# Minibinder design against a Methanobrevibacter transposase zinc-ribbon domain protein

Target sequence: MPRNNNESINLNLPNEEHSIELFRKIRWSEGVYCPKCHSFHVEKRGPQGRIHRYQCKDCNTNFSDFTNTIFQNSQTPIGTMFYILFNLKNKKTSQLAKETGLTRQTIYRVKKLFKEKTQTEQKIKN

Starting binder: DDDDEEAREIARNVYKILRAIFNFPPDGKKISPKRKKLLIEFLKEFFEVIAKNNPGFPSVDEFIRYFREFLQ

Structure prediction before any mutation:
């Protein structure tokens, strides 16, 4: 039986389904709200695969658990994303790709997205 | 103390990563107790994998203590 060293090099990441549930609880800990108008008048549109979808009743914006997050338009598992982000400074793109089983292009895209999101983020204000 | 300041800088960087991941709303300067508890749970689940691959990172208990202090 062939061994596949490209899937994961002993990362032992948490279960993805559990990770998505915890992500959802954290993001919506104050209630589900519209990312555009901040209204809490939100209708749940039911699941689509591994995420939940919603519609704002006040401005009709459609959104999901991942809208406006680094996971938007990404199939990268939550644990894998977290691992990549913590190791961006200490590991090369080729090493992260080997460890995670993702392409170097995907690792580069994550790095670019994170840089963009953190460029608007200031250090903690006094 | 230099060691304390370095640990606080690690906590600041971790929080920056968490904000990118969760895209929290503008909620002023405070994080609700519920969100804080859930973030700690999240970090405990993922931290062992991350720390294993970053020599010199604090122990899980030390990191969580600094992170809680930072969130206040």

All structures and effects described here are computed predictions, and none has been measured experimentally.

## 1. I10A/N13R

Predicted binding is unchanged by I10A/N13R, in the binder's first helix. Position 10 has no lasting target contact with either side chain, and the longer R13 only grazes target F86 and N90. The starting binder remains the template, the best design so far, on which each candidate is built.

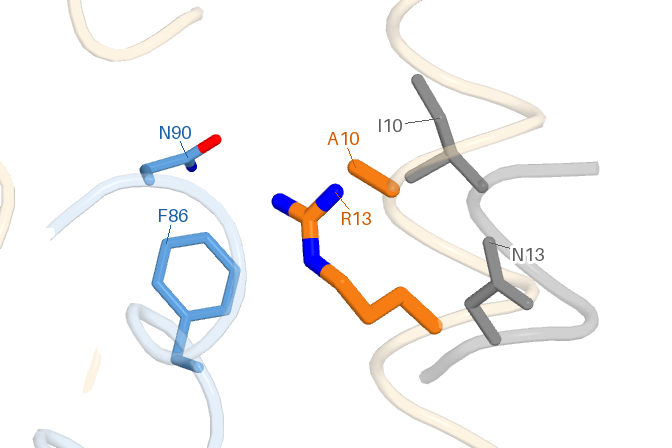
I10A/N13R with target F86 and N90; old side chains are gray, new ones orange and target residues blue. Dashes in these pictures mark polar contacts in a single prediction; a bond that most other predictions lack is treated as absent in the text.

## 2. R35Q

R35Q, in helix 2, is predicted to be harmless but brings no gain and is not kept. Arginine hydrogen-bonds to target S29, whereas glutamine rests against S29 and bonds to the backbone of target I26. One polar contact apparently substitutes for another.

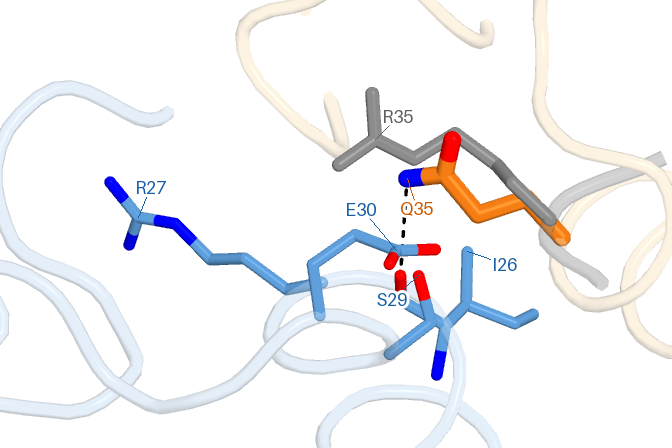
R35Q with target I26, R27, S29 and E30.

## 3. N13R/K16L

With N13R/K16L in helix 1, computed binding stays level and the template stands. Leucine lies against target T118 as lysine did, while R13 brings its positive charge near target K89. Binder E9 gains a salt bridge to that lysine, possibly offsetting the repulsion.

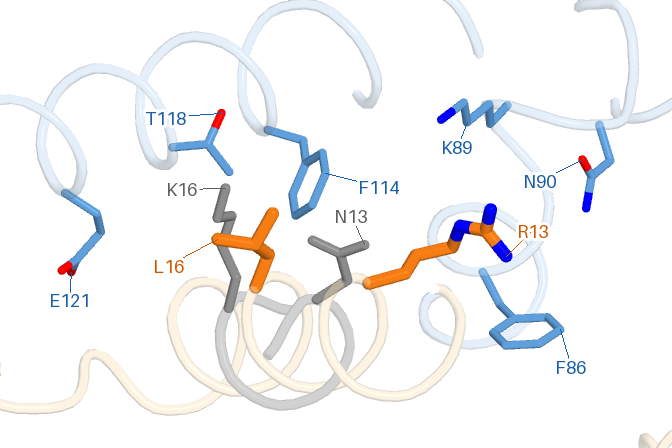
N13R/K16L with target F86, K89, F114 and T118.

## 4. E45Q

E45Q, in helix 2, leaves predicted binding unchanged and is set aside. Glutamate touches and hydrogen-bonds to target H18; neutral glutamine only brushes target P14 and L22. The histidine contact seems dispensable in this template.

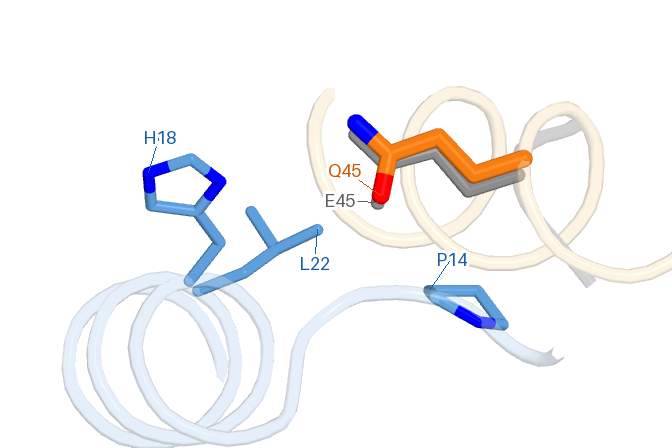
E45Q with target P14, H18 and L22.

## 5. N23G

N23G, in the loop after helix 1, is expected neither to help nor to hurt, so the template keeps N23. Asparagine meets target N68 and T69 and hydrogen-bonds to the N68 backbone. Glycine hardly reaches either, suggesting that these contacts add little here.

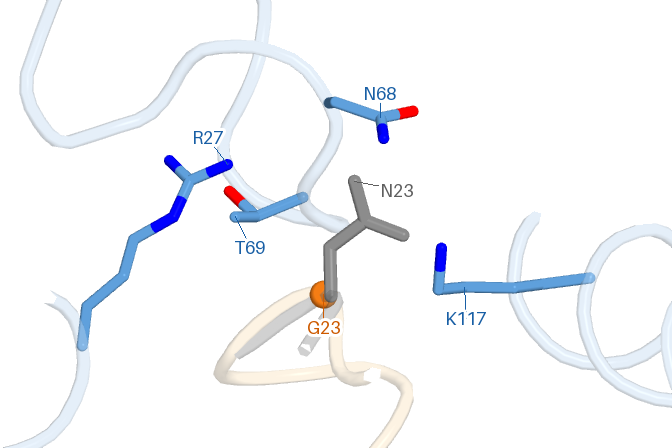
N23G with target R27, N68, T69 and K117.

## 6. E9L

Computed binding holds steady with E9L, in helix 1, and the change is dropped. Glutamate only skims target K123, and leucine finds no stable partner, so the added hydrophobic surface probably goes unused.

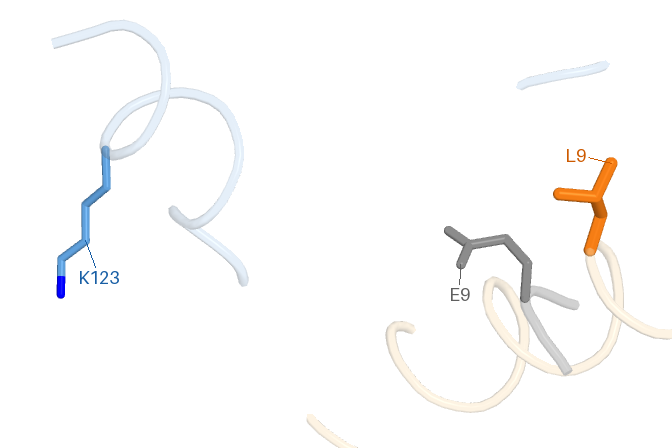
E9L with target K123.

## 7. I21T/R35L

The pair I21T/R35L is predicted to be neutral and is not adopted. In helix 1, the smaller, more polar threonine retains target F23, F71 and F82 but loses L85. In helix 2, leucine trades arginine's hydrogen bond to target S29 for nonpolar contact with target I26. The effects may both be small, or they may cancel.

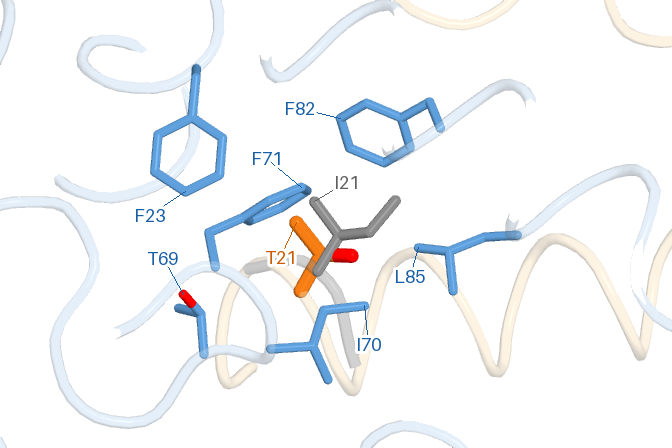
I21T with target F23, F71, F82 and L85.

## 8. E41L

Predicted binding is unchanged for E41L, in helix 2, and the template stays. Both side chains lean on target L22. Leucine is the closer chemical match, but the carbon portion of glutamate may already provide enough contact.

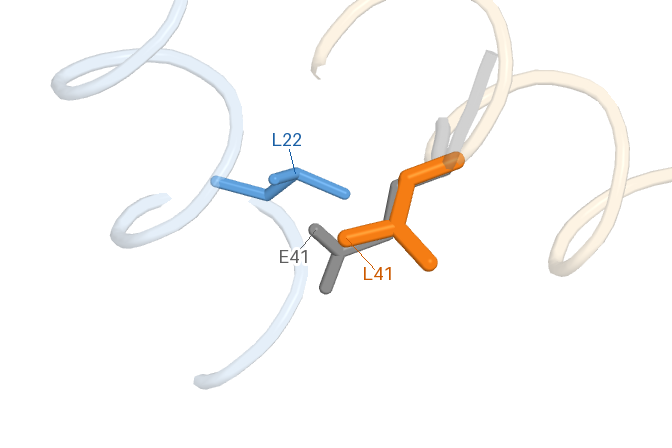
E41L with target L22.

## 9. N13R/A20V

N13R/A20V, in helix 1, improves predicted binding and becomes the template. Valine meets target F114 and K117, as alanine did, and its extra methyl groups may fill that space better. R13 makes glancing contact with target F86 and K89, where asparagine had no steady partner. Earlier candidates containing N13R were neutral, which points toward A20V, but neither change is tested alone.

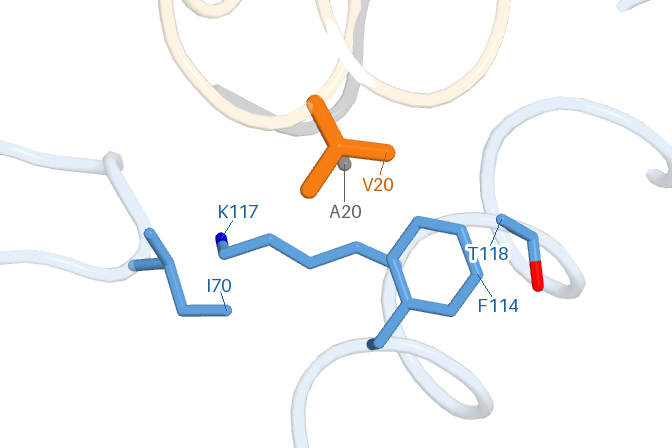
A20V with target I70, F114, K117 and T118.

## 10. I50L

Computed binding goes up with I50L, in helix 2, and the change is carried forward. In the template, isoleucine contacts target Y83 and F86; leucine contacts F82 and F86 instead. Branching farther from the backbone may fit these aromatic rings better. Nearby, binder K52 gains contact with target Y83 and a hydrogen bond to the target N10 backbone, which could contribute.

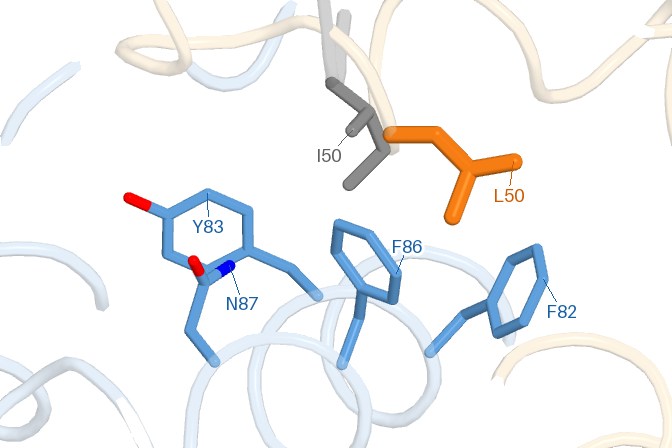
I50L with target F82, Y83, F86 and N87.

## 11. N23G

On the current template, N23G reduces predicted binding and is discarded. Glycine gives up asparagine's contact with target N68, and binder loop residues F24 and P26 lose target I26 and I124, respectively. Added flexibility may unsettle the loop, although the neutral result in candidate 5 suggests that the cost depends on the rest of the binder.

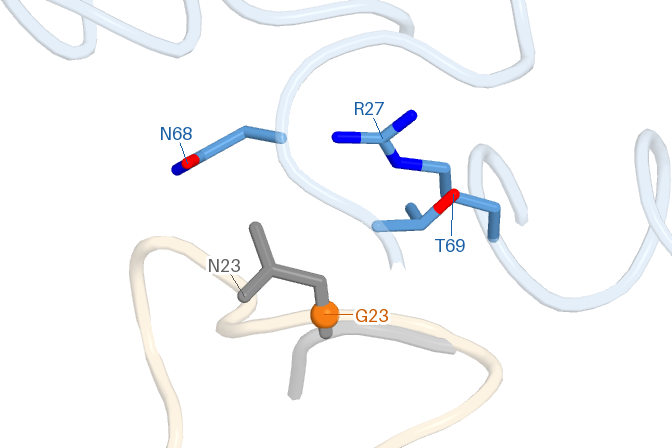
N23G with target R27, N68 and T69.

## 12. V14A

V14A, in helix 1, is expected to hurt, so valine stays. It sits against target F86, whereas the shorter alanine only grazes target F82. Binder L50 also loses both rings, suggesting that V14 helps organize this hydrophobic cluster in the present template.

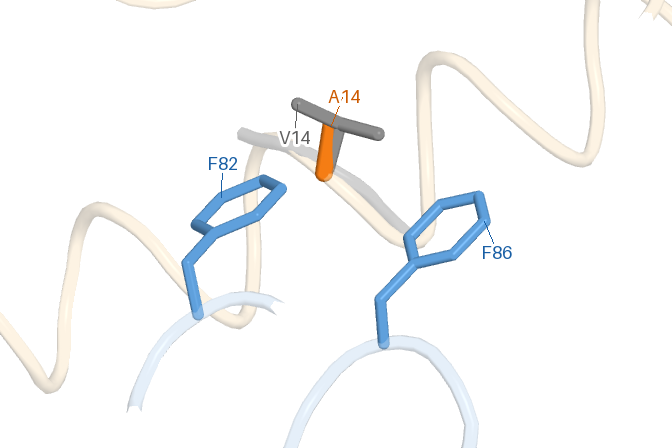
V14A with target F82 and F86.

## 13. L39G

Computed binding goes down with L39G, in helix 2, and the template is retained. Leucine rests on target I26, which glycine scarcely reaches. Lost hydrophobic contact and glycine's tendency to destabilize helices are both plausible causes.

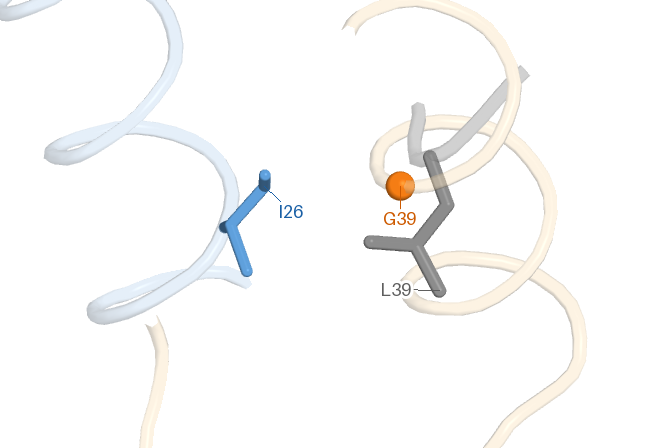
L39G with target I26.

## 14. F46N

F46N, in helix 2, is predicted to be helpful and joins the template. Phenylalanine spans target P14, I78, G79 and F82; the smaller asparagine touches target L13 and F82. Binder E45, V49 and K52 gain contacts with target H18, F82 and L11, respectively. Removing the bulky ring may let the helix settle differently, since asparagine's own contacts do not explain the gain.

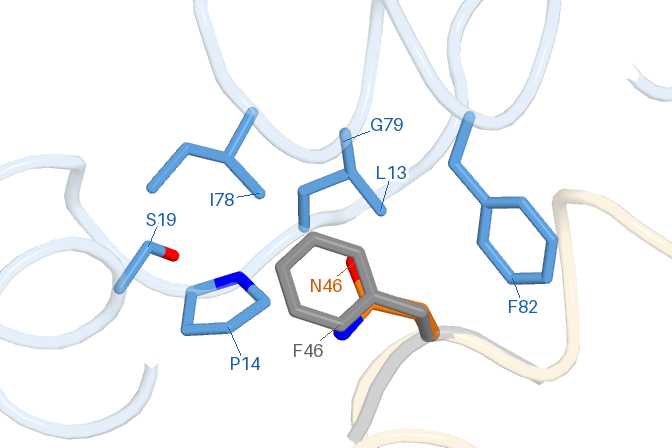
F46N with target L13, P14, I78, G79 and F82.

## 15. F22L

Predicted binding is greatly reduced by F22L, at the end of helix 1, and the change is rejected. Leucine still touches target F23 and I26, but the adjoining loop loses contacts: binder N23 no longer meets target N68 or makes its backbone hydrogen bond to target Y33, and binder F24 leaves target I26. The aromatic ring probably both fills this site and positions the loop.

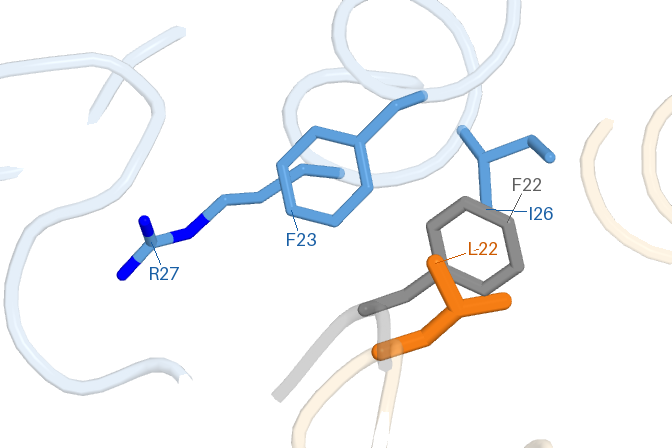
F22L with target F23, I26 and R27.

## 16. F22L/E62L

Computed binding goes down sharply with F22L/E62L, leaving the template as it is. Position 62, in helix 3, has no stable target contact before or after. Binder L22 keeps target F23 and I26, but the same loop contacts vanish. F22L alone seems sufficient to explain the drop.

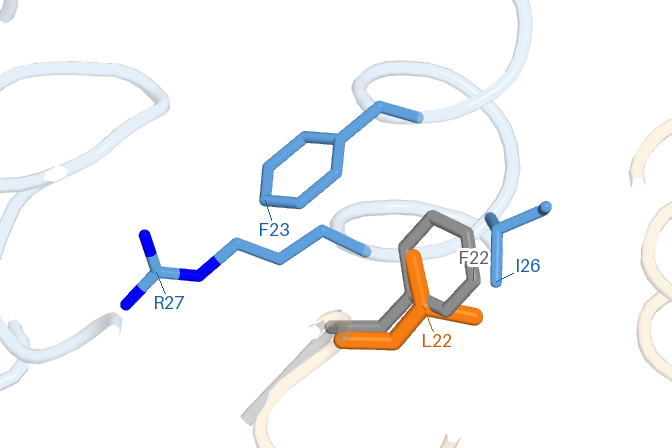
F22L with target F23, I26 and R27.

## 17. F22L/L39M

F22L/L39M is predicted to be harmful and is not kept. Binder L22 again touches target F23 and I26, and M39 preserves leucine's contact with I26. Binder N23 loses target Y33 and N68 but picks up T69. The penalty is smaller than for F22L alone, so flexible methionine may partly compensate for the missing ring.

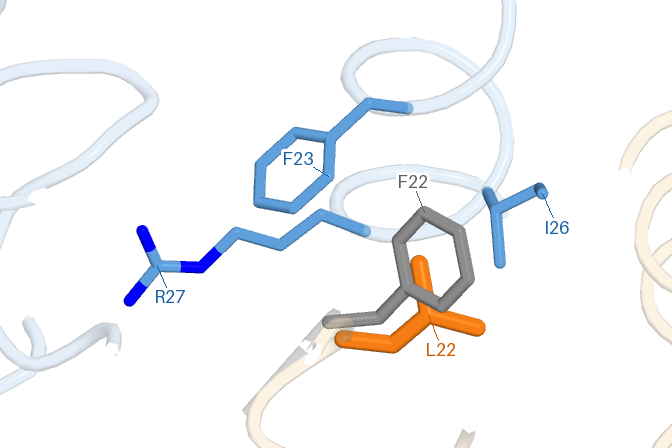
F22L with target F23, I26 and R27.

## 18. I17M

I17M, in helix 1, reduces predicted binding, and the template keeps isoleucine. Both side chains reach target F82, L85, F86 and F114, so the contacts do not explain the loss. Compact, branched isoleucine may simply fit this hydrophobic pocket more snugly.

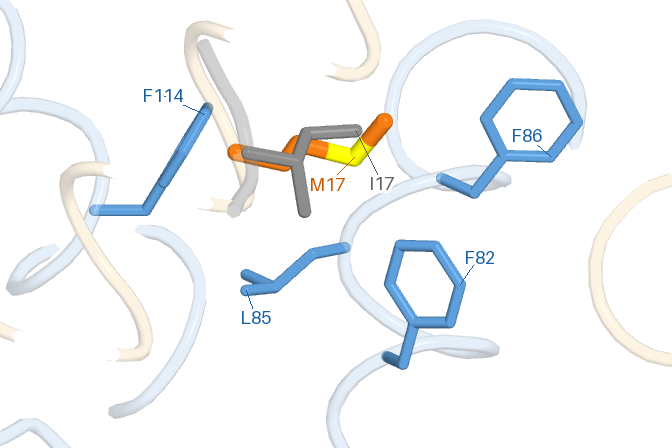
I17M with target F82, L85, F86 and F114.

## 19. V14A/I21M

With V14A/I21M in helix 1, predicted binding is unchanged and the template stands. Alanine replaces valine's contact on target F86 with only light touches on F82 and F86. Methionine keeps target F71, F82 and L85 but loses F23. V14A alone was unfavorable earlier, so I21M may compensate, though the template has also acquired F46N since then.

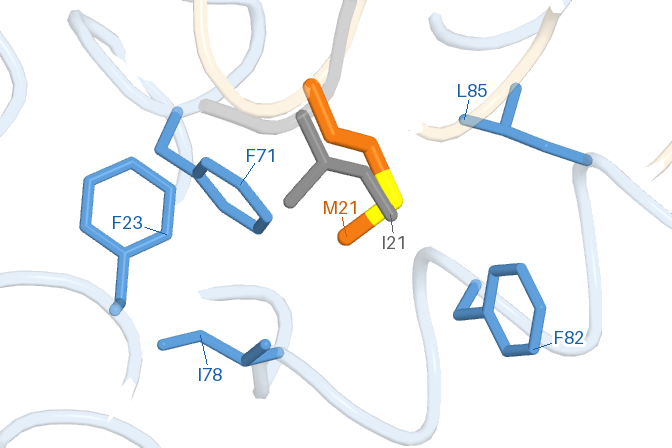
I21M with target F23, F71, I78, F82 and L85.

## Final design and target preferences

The best design overall is candidate 14, which carries N13R/A20V/F46N/I50L. Its predicted binding is greatly improved over the start, and its interface is modelled with confidence.

Final sequence: DDDDEEAREIARRVYKILRVIFNFPPDGKKISPKRKKLLIEFLKENFEVLAKNNPGFPSVDEFIRYFREFLQ

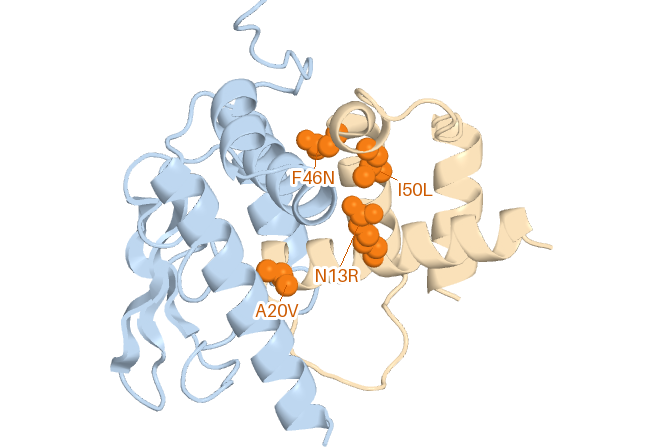
The final complex, with the target pale blue, the binder pale orange and side chains that differ from the start as orange spheres.

The predictions favor a closely fitted hydrophobic face on binder helices 1 and 2. Branched aliphatic residues V14, I17, I21 and L50 cover the target patch around F82 and F86, while binder V20 meets target F114 and K117. Around target I26, the preferred binder residues are an aromatic F22 and a substantial nonpolar side chain at 39. Bulk is not always favored, as asparagine outperforms phenylalanine at binder position 46.

Binder positions 9, 35, 41 and 45 tolerate the changes tried, with no predicted gain from extra hydrophobicity at 9 or 41. The predictions argue most strongly against leucine at binder position 22, and also against methionine at 17, glycine at 39, alanine at 14 on its own and, in the improved binder, glycine at 23.